Engineer: How does a binder grip a surface where acidic and polar side chains, which are costly to pull out of water, surround a few hydrophobic ones? That is the problem at this site on the ribonuclease VapC.

The target sequence is: MPAIDTNVLVRYLIADDRKQFETAKQFIEEAITNEALFIPVSVSVELEWVLRSLYEVKKAMIITTFNRLLEAREIEFQEESAIEIALSLYADNNADFADCLHIASAQTQGRVPLVTLDRKASRIEGAKLLV

The starting minibinder, 94 residues long, is: SERLWRRIVPAVLRELKELVEAGAPYLSPEDHAIGIRVYRAFVELFARVDFRNDQVIRILIRHLLRRMRRVFRNEPRMYDEFKRRVNRLVRLAD

The two are predicted to dock like this:
Amino acid sequence: MPAIDTNVLVRYLIADDRKQFETAKQFIEEAITNEALFIPVSVSVELEWVLRSLYEVKKAMIITTFNRLLEAREIEFQEESAIEIALSLYADNNADFADCLHIASAQTQGRVPLVTLDRKASRIEGAKLLV
Amino acid sequence: SERLWRRIVPAVLRELKELVEAGAPYLSPEDHAIGIRVYRAFVELFARVDFRNDQVIRILIRHLLRRMRRVFRNEPRMYDEFKRRVNRLVRLAD
């Protein structure tokens, strides 16, 4: 099960370079036919940041993009349960996706509360503001 | 409520185990192995999560259903029966 880098995912999702898109598409489709693709949790964090910061993709569309990837038959996310929770937290709160994922990871590991200095993140159940 | 989830979650995990076992003759060896890993992962996950967090429990059950839909994509009747049984259990928490 090969892992996939953020840049390969971006070329496939954004398709802003035709040659790189076709290369990424061919790899992804061949890998999916033979076996699953693995998305490291660090790649999930970077992907959200790249979509938001470099491509100005709106929050709702970022959530939709992750949900489409989660529905893909042969794509496996590292900490997939935490990614699912993080997307729900992200949709319902003002905290950044990375903070939502930190909280979700703590929840799935039974390691709550996540102690944070971020006031927005601290409002989410499972987080606690350090004062 | 936490008390209800502590009764419901074990029943959901039993339904999941039975689905994976019943799927053995119908799934490819690869898909059956995925089903076993998913079952084990959710057993460990629900041993660690806080049952007071209703939203988290509901999200995780929905994720469990999504995983089994993918595993049983070529056996939709088996998946649909499993989904119905799980949803009936979850409604007990409503």

Analyst: The structures and binding outcomes here are computational estimates, and none has been measured. The binder's third helix supplies most of the interface. Its V56, I59 and L60 gather around target I85, while its R66, R69 and R70 pair with target glutamates. From the second helix, L45 and R48 reach target T108.

Engineer: What happens in the mutant Q55N/H63W?

Analyst: It is expected to hurt binding. Binder Q55 hydrogen-bonds to target S88 and D92, and binder H63 to target E80 and S81. The mutant has no reliable bound structure, so I can only suspect that asparagine falls short or tryptophan fits poorly.

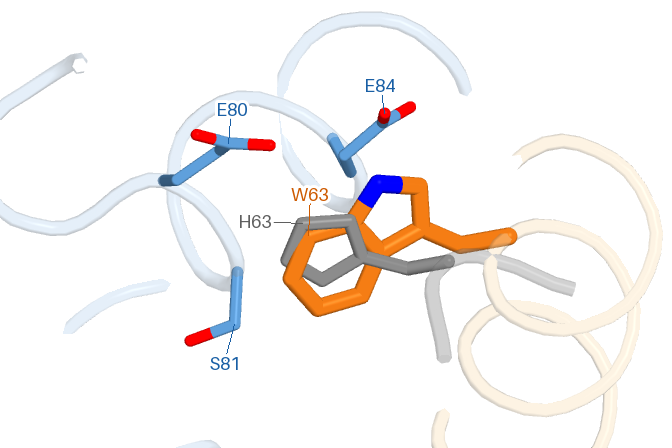
Binder edit H63W is shown near target E80, S81 and E84, with the old side chain gray, the new one orange and target residues blue. These views use one predicted model apiece and draw its polar contacts as dashes; the text follows the consensus of the predictions, so the two can differ.

Engineer: And Q55H/H63K, at the same positions?

Analyst: This pair is also predicted to hurt. Lysine might seem suited to the target's glutamates, but the binder cannot be placed with confidence. Either edit could disturb the original hydrogen bonds.

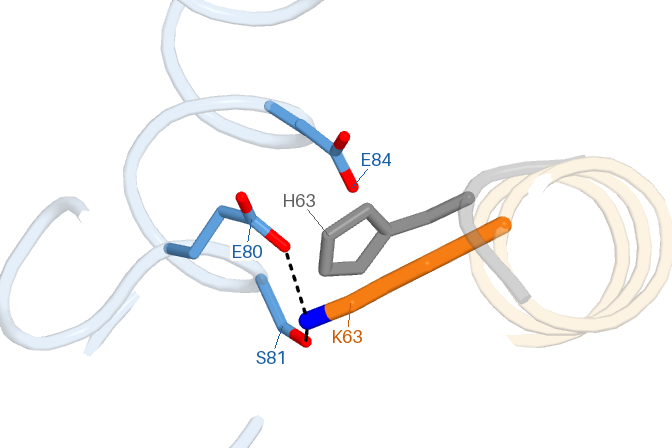
Binder edit H63K is shown beside target E80, S81 and E84.

Engineer: How does L45F/N53Q fare?

Analyst: The prediction is that it hurts. Binder L45 rests against target T108, and N53, in a binder loop, against target E125. Both replacements are larger, but the modelled complex is too uncertain to show whether crowding is responsible.

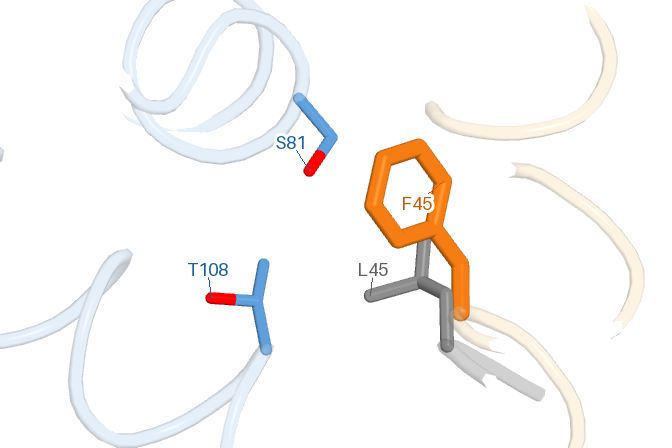
Binder edit L45F appears with target S81 and T108.

Engineer: What about R73Q, in the loop after the binder's third helix?

Analyst: Little change is expected. Binder R73 lies against the target's own R73, positive charge beside positive charge. Glutamine removes that repulsion but gives up most of the contact, so the effects may cancel. The starting design stays.

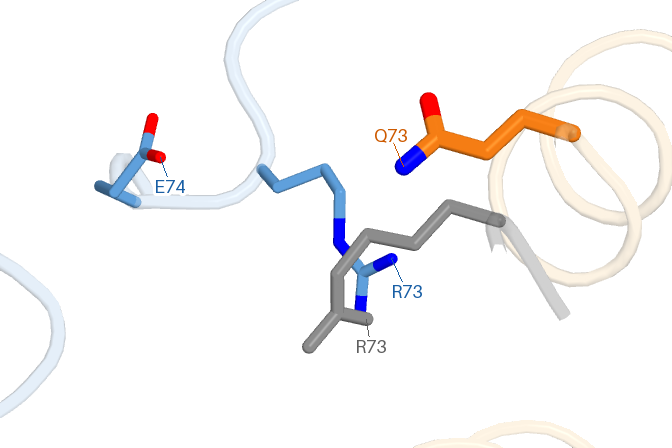
Binder edit R73Q is drawn near target R73 and E74.

Engineer: What does I59R/R69N do?

Analyst: It is expected to hurt. Binder I59 nestles among target E84, I85 and S88, and binder R69 forms a salt bridge with target E71. No dependable structure emerges, but charging a packing position and removing a bridging charge are both plausible costs.

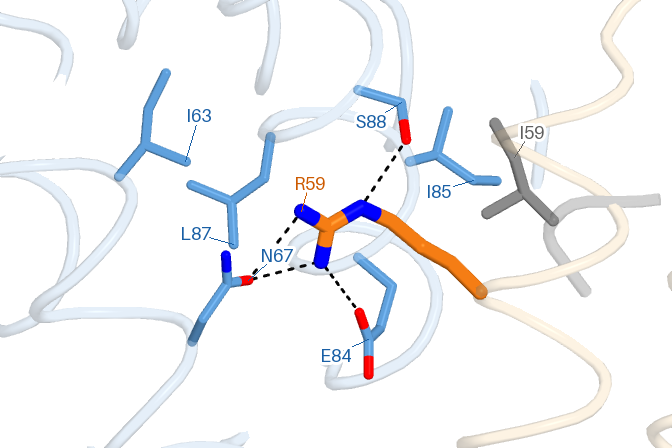
Binder edit I59R is shown among target residues including E84, I85 and S88.

Engineer: And R67K/R73H?

Analyst: This mutant is expected to help, and it becomes the best design so far. Binder R67 only grazes target E80, whereas K67 forms a salt bridge with it. Binder H73, probably neutral, stays against target R73 and adds a hydrogen bond. Both contacts look favorable, but neither edit can be credited separately. Both carry forward.

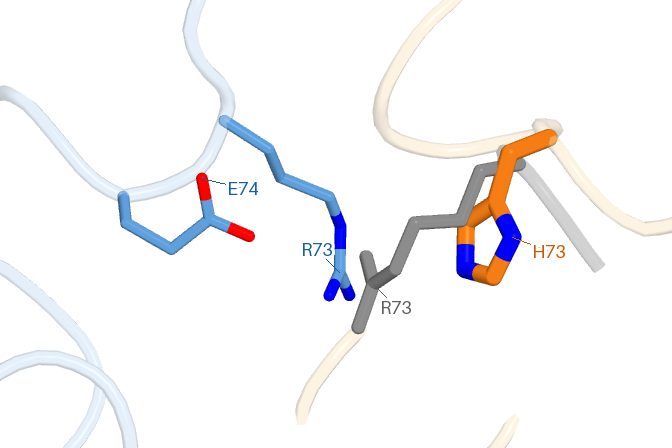
Binder edit R73H appears beside target R73 and E74.

Engineer: On that background, what does P25N do?

Analyst: Predicted binding stays about level, so the edit is not kept. The position is in the binder's first helix, where neither proline nor asparagine makes lasting contact with the target.

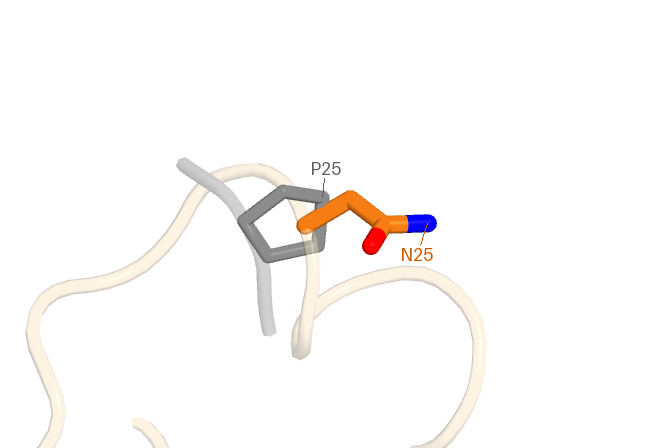
Binder edit P25N is shown with no target residue near enough to draw.

Engineer: How about I59M?

Analyst: Methionine is expected to hurt. It still touches target I85 and S88 but loses E84. The salt bridge from binder D31 to target R73 also disappears, as does the hydrogen bond from binder H63 to target E80. A flexible, unbranched side chain may seat the helix less well.

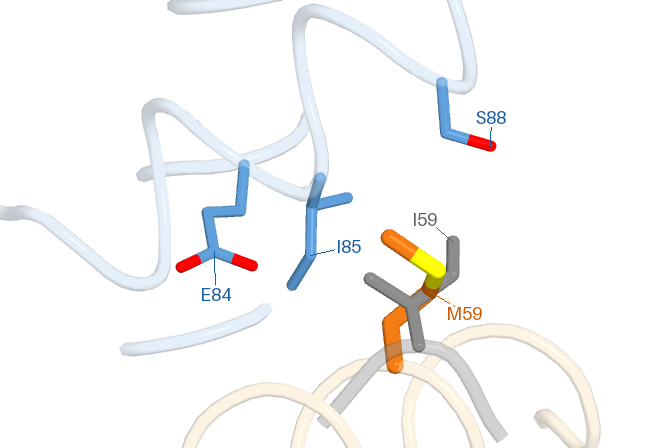
Binder edit I59M is drawn against target E84, I85 and S88.

Engineer: What follows from R66Q?

Analyst: It is predicted to hurt. Binder R66 forms salt bridges with target E71 and E84, and with glutamine the binding arrangement becomes uncertain. Since this is a lone edit, it suggests that arginine's charge or reach matters between those acids.

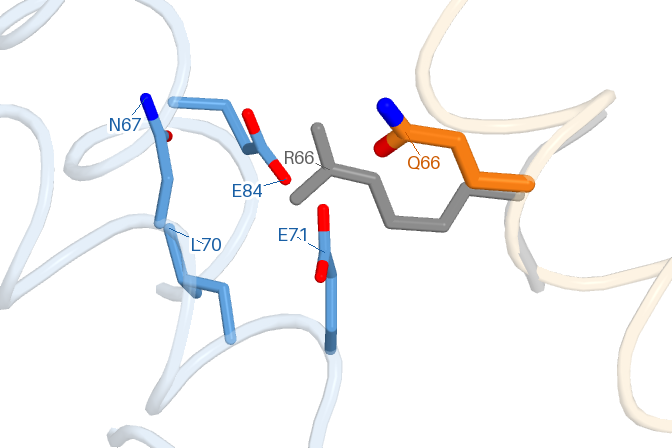
Binder edit R66Q is shown with target N67, L70, E71 and E84.

Engineer: And the mutant I59L/R70W?

Analyst: Together these are expected to hurt. Binder L59, like methionine, loses target E84. Binder W70 lies against target E71 and R73 and hydrogen-bonds to the backbone of E71 instead of L70, but it cannot keep arginine's salt bridge with target E80. Farther off, binder R48 loses its hydrogen bond to target T108, and binder V56 leaves target I85.

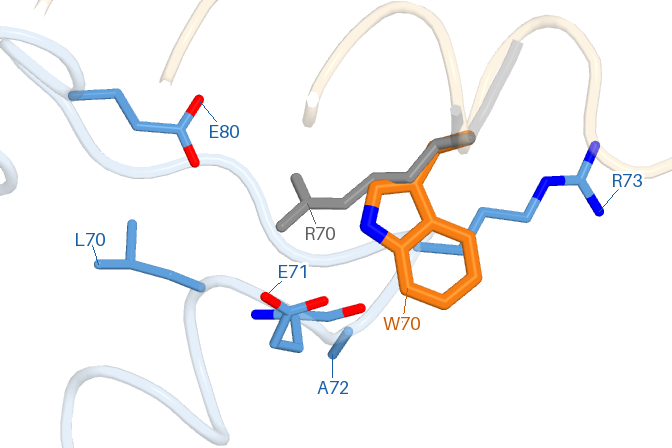
Binder edit R70W appears among target L70, E71, A72, R73 and E80.

Engineer: What does H63Y do alone?

Analyst: No real difference is predicted, and histidine stays. Tyrosine still covers target E80, S81 and E84, though without histidine's hydrogen bonds, and binder D31 and K67 lose their salt bridges. The contacts do not explain why this costs so little.

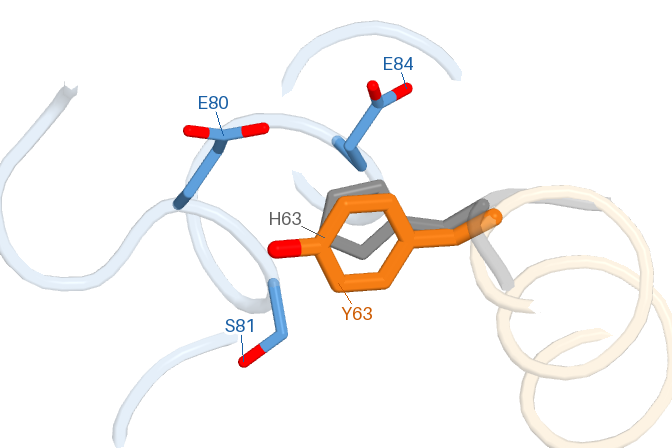
Binder edit H63Y is drawn beside target E80, S81 and E84.

Engineer: What about L60H?

Analyst: That is expected to hurt badly. Binder L60 makes a hydrophobic contact with target I85, and the mutant has no trustworthy placement. A polar ring is probably a poor partner for that hydrocarbon surface.

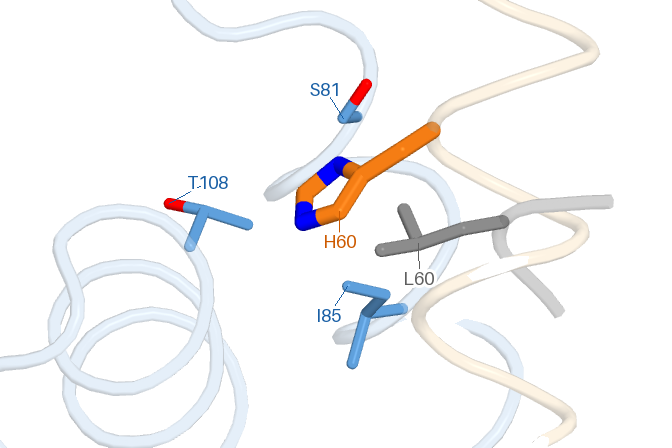
Binder edit L60H is shown near target S81, I85 and T108.

Engineer: How does I59H/H63T compare with the best design so far?

Analyst: It too is predicted to hurt severely. The new contacts are unclear. Histidine may spoil the fit of binder position 59 against target I85, and threonine may be too short to reach target E80 and S81 as H63 does.

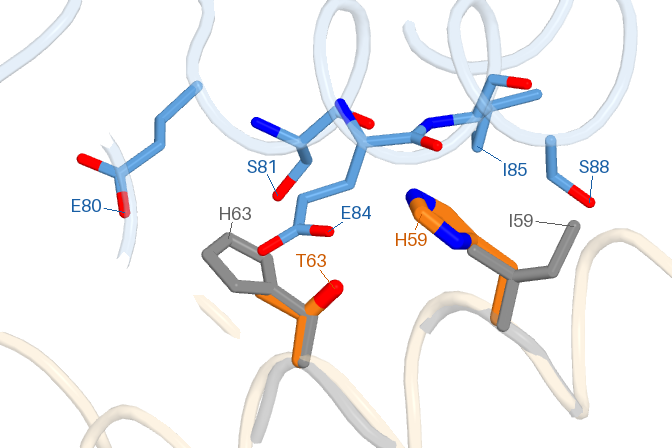
Binder edits I59H/H63T are overlaid on the earlier design's pose, beside target E80, S81, E84, I85 and S88.

Engineer: And R70K?

Analyst: Lysine is expected to help, and it joins the best design so far. Binder K70 gives up the salt bridge with target E80 but keeps the hydrogen bond to the backbone of target L70. It adds one to the backbone of target A72, plus a backbone hydrogen bond with target R73. Meanwhile binder R66 gains a hydrogen bond to target N67, and binder H63 loses its bond to target E80. Lysine's compact tip may suit this stretch of backbone better.

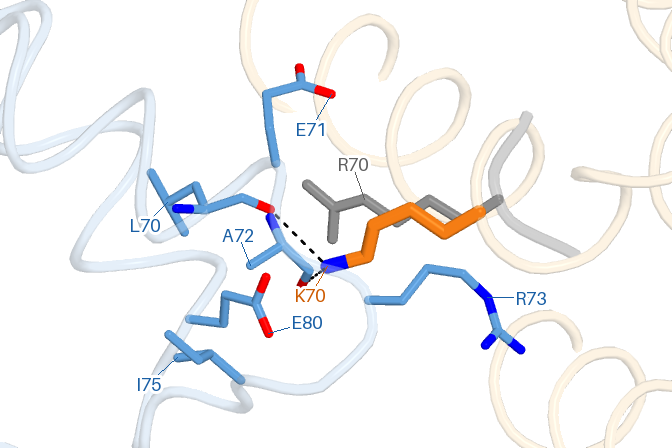
Binder edit R70K appears with target L70, E71, A72, R73, I75 and E80.

Engineer: What happens with L45I/V49L?

Analyst: These edits are expected to hurt. Binder I45 only brushes target T108, where leucine sits snugly, and binder position 49 remains marginal. Binder H63 regains its bond to target E80, but binder Q55 and R66 lose theirs to target S88 and N67. Shape may matter here even among hydrophobic residues.

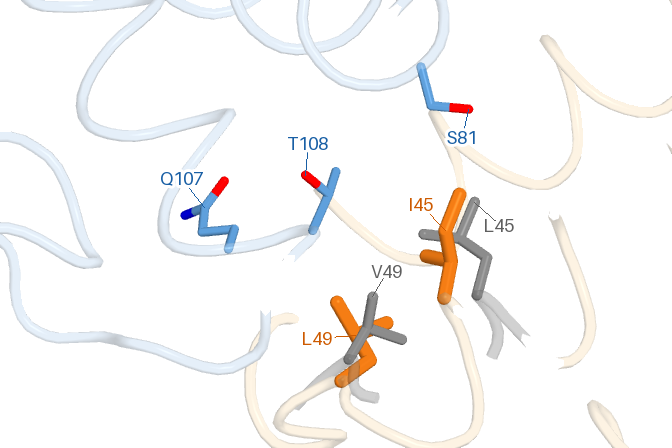
Binder edits L45I/V49L are drawn near target S81, Q107 and T108.

Engineer: What does L60R do?

Analyst: Arginine is predicted to hurt greatly. It still touches target I85 and adds hydrogen bonds to target T108 and the S81 backbone. However, binder L45 shifts from target T108 to S81, and binder R48 loses target T108 and Q109. As with histidine, polarity at this position probably costs more than it returns.

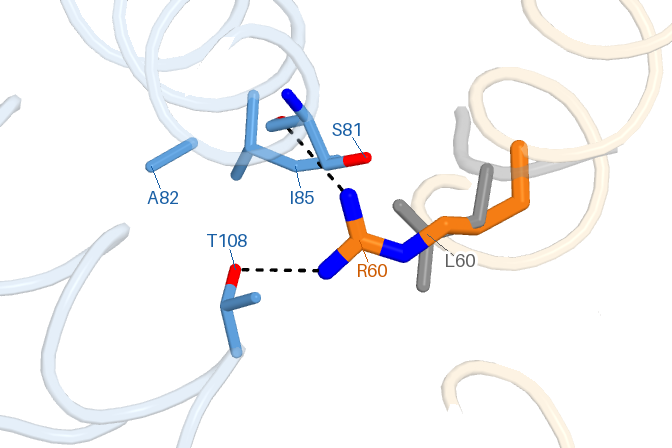
Binder edit L60R is shown among target S81, A82, I85 and T108.

Engineer: And Q55R/I59V?

Analyst: The pair is expected to help, and both edits are kept. Binder R55 retains the hydrogen bond to target S88, lies along target L89 and forms a salt bridge with target D92. Binder V59 releases target S88 but holds E84 and I85, and binder H63 recovers its bond to target E80. The new charge pairing is a plausible gain, though valine's share cannot be separated.

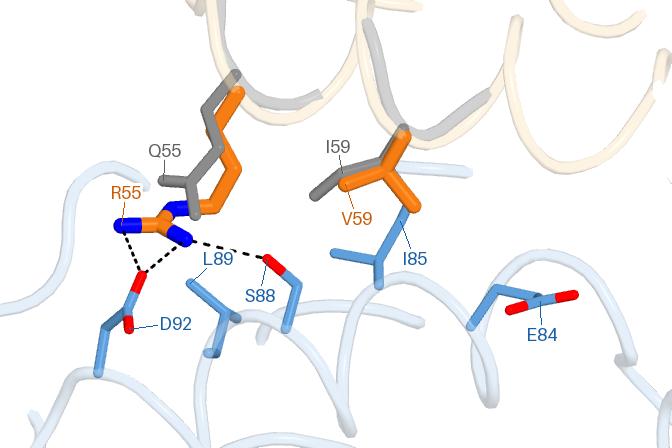
Binder edits Q55R/I59V appear with target E84, I85, S88, L89 and D92.

Engineer: Which design is best overall?

Analyst: The one carrying Q55R/I59V/R67K/R70K/R73H, which has a confidently modelled interface and is predicted to bind far better than the start.

Its sequence is: SERLWRRIVPAVLRELKELVEAGAPYLSPEDHAIGIRVYRAFVELFARVDFRNDRVIRVLIRHLLRKMRKVFHNEPRMYDEFKRRVNRLVRLAD

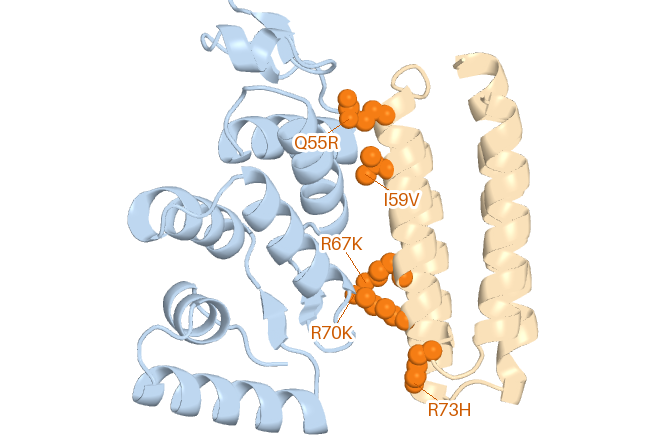
The whole final complex shows the target in pale blue and the binder in pale orange, with side chains that differ from the start as orange spheres.

Engineer: So what does this target want from a binder?

Analyst: The predictions favor a compact hydrophobic center on target I85, made of binder V56, L60 and a beta-branched valine or isoleucine at 59. Around it they favor positive side chains facing the target's acids: R55 at D92, R66 between E71 and E84, K67 at E80 and R69 at E71. Binder K70 suits the target backbone, and binder H73 offers target R73 a hydrogen bond. Histidine or tyrosine serves at binder position 63, while binder L45 and R48 hold the edge at target T108.

Above all, the predictions argue against polar or charged residues at binder position 60. They also disfavor methionine at 59 and trading R66 for neutral glutamine. Polar residues at 59 and replacements for L45 look unpromising too, though that evidence comes only from paired edits.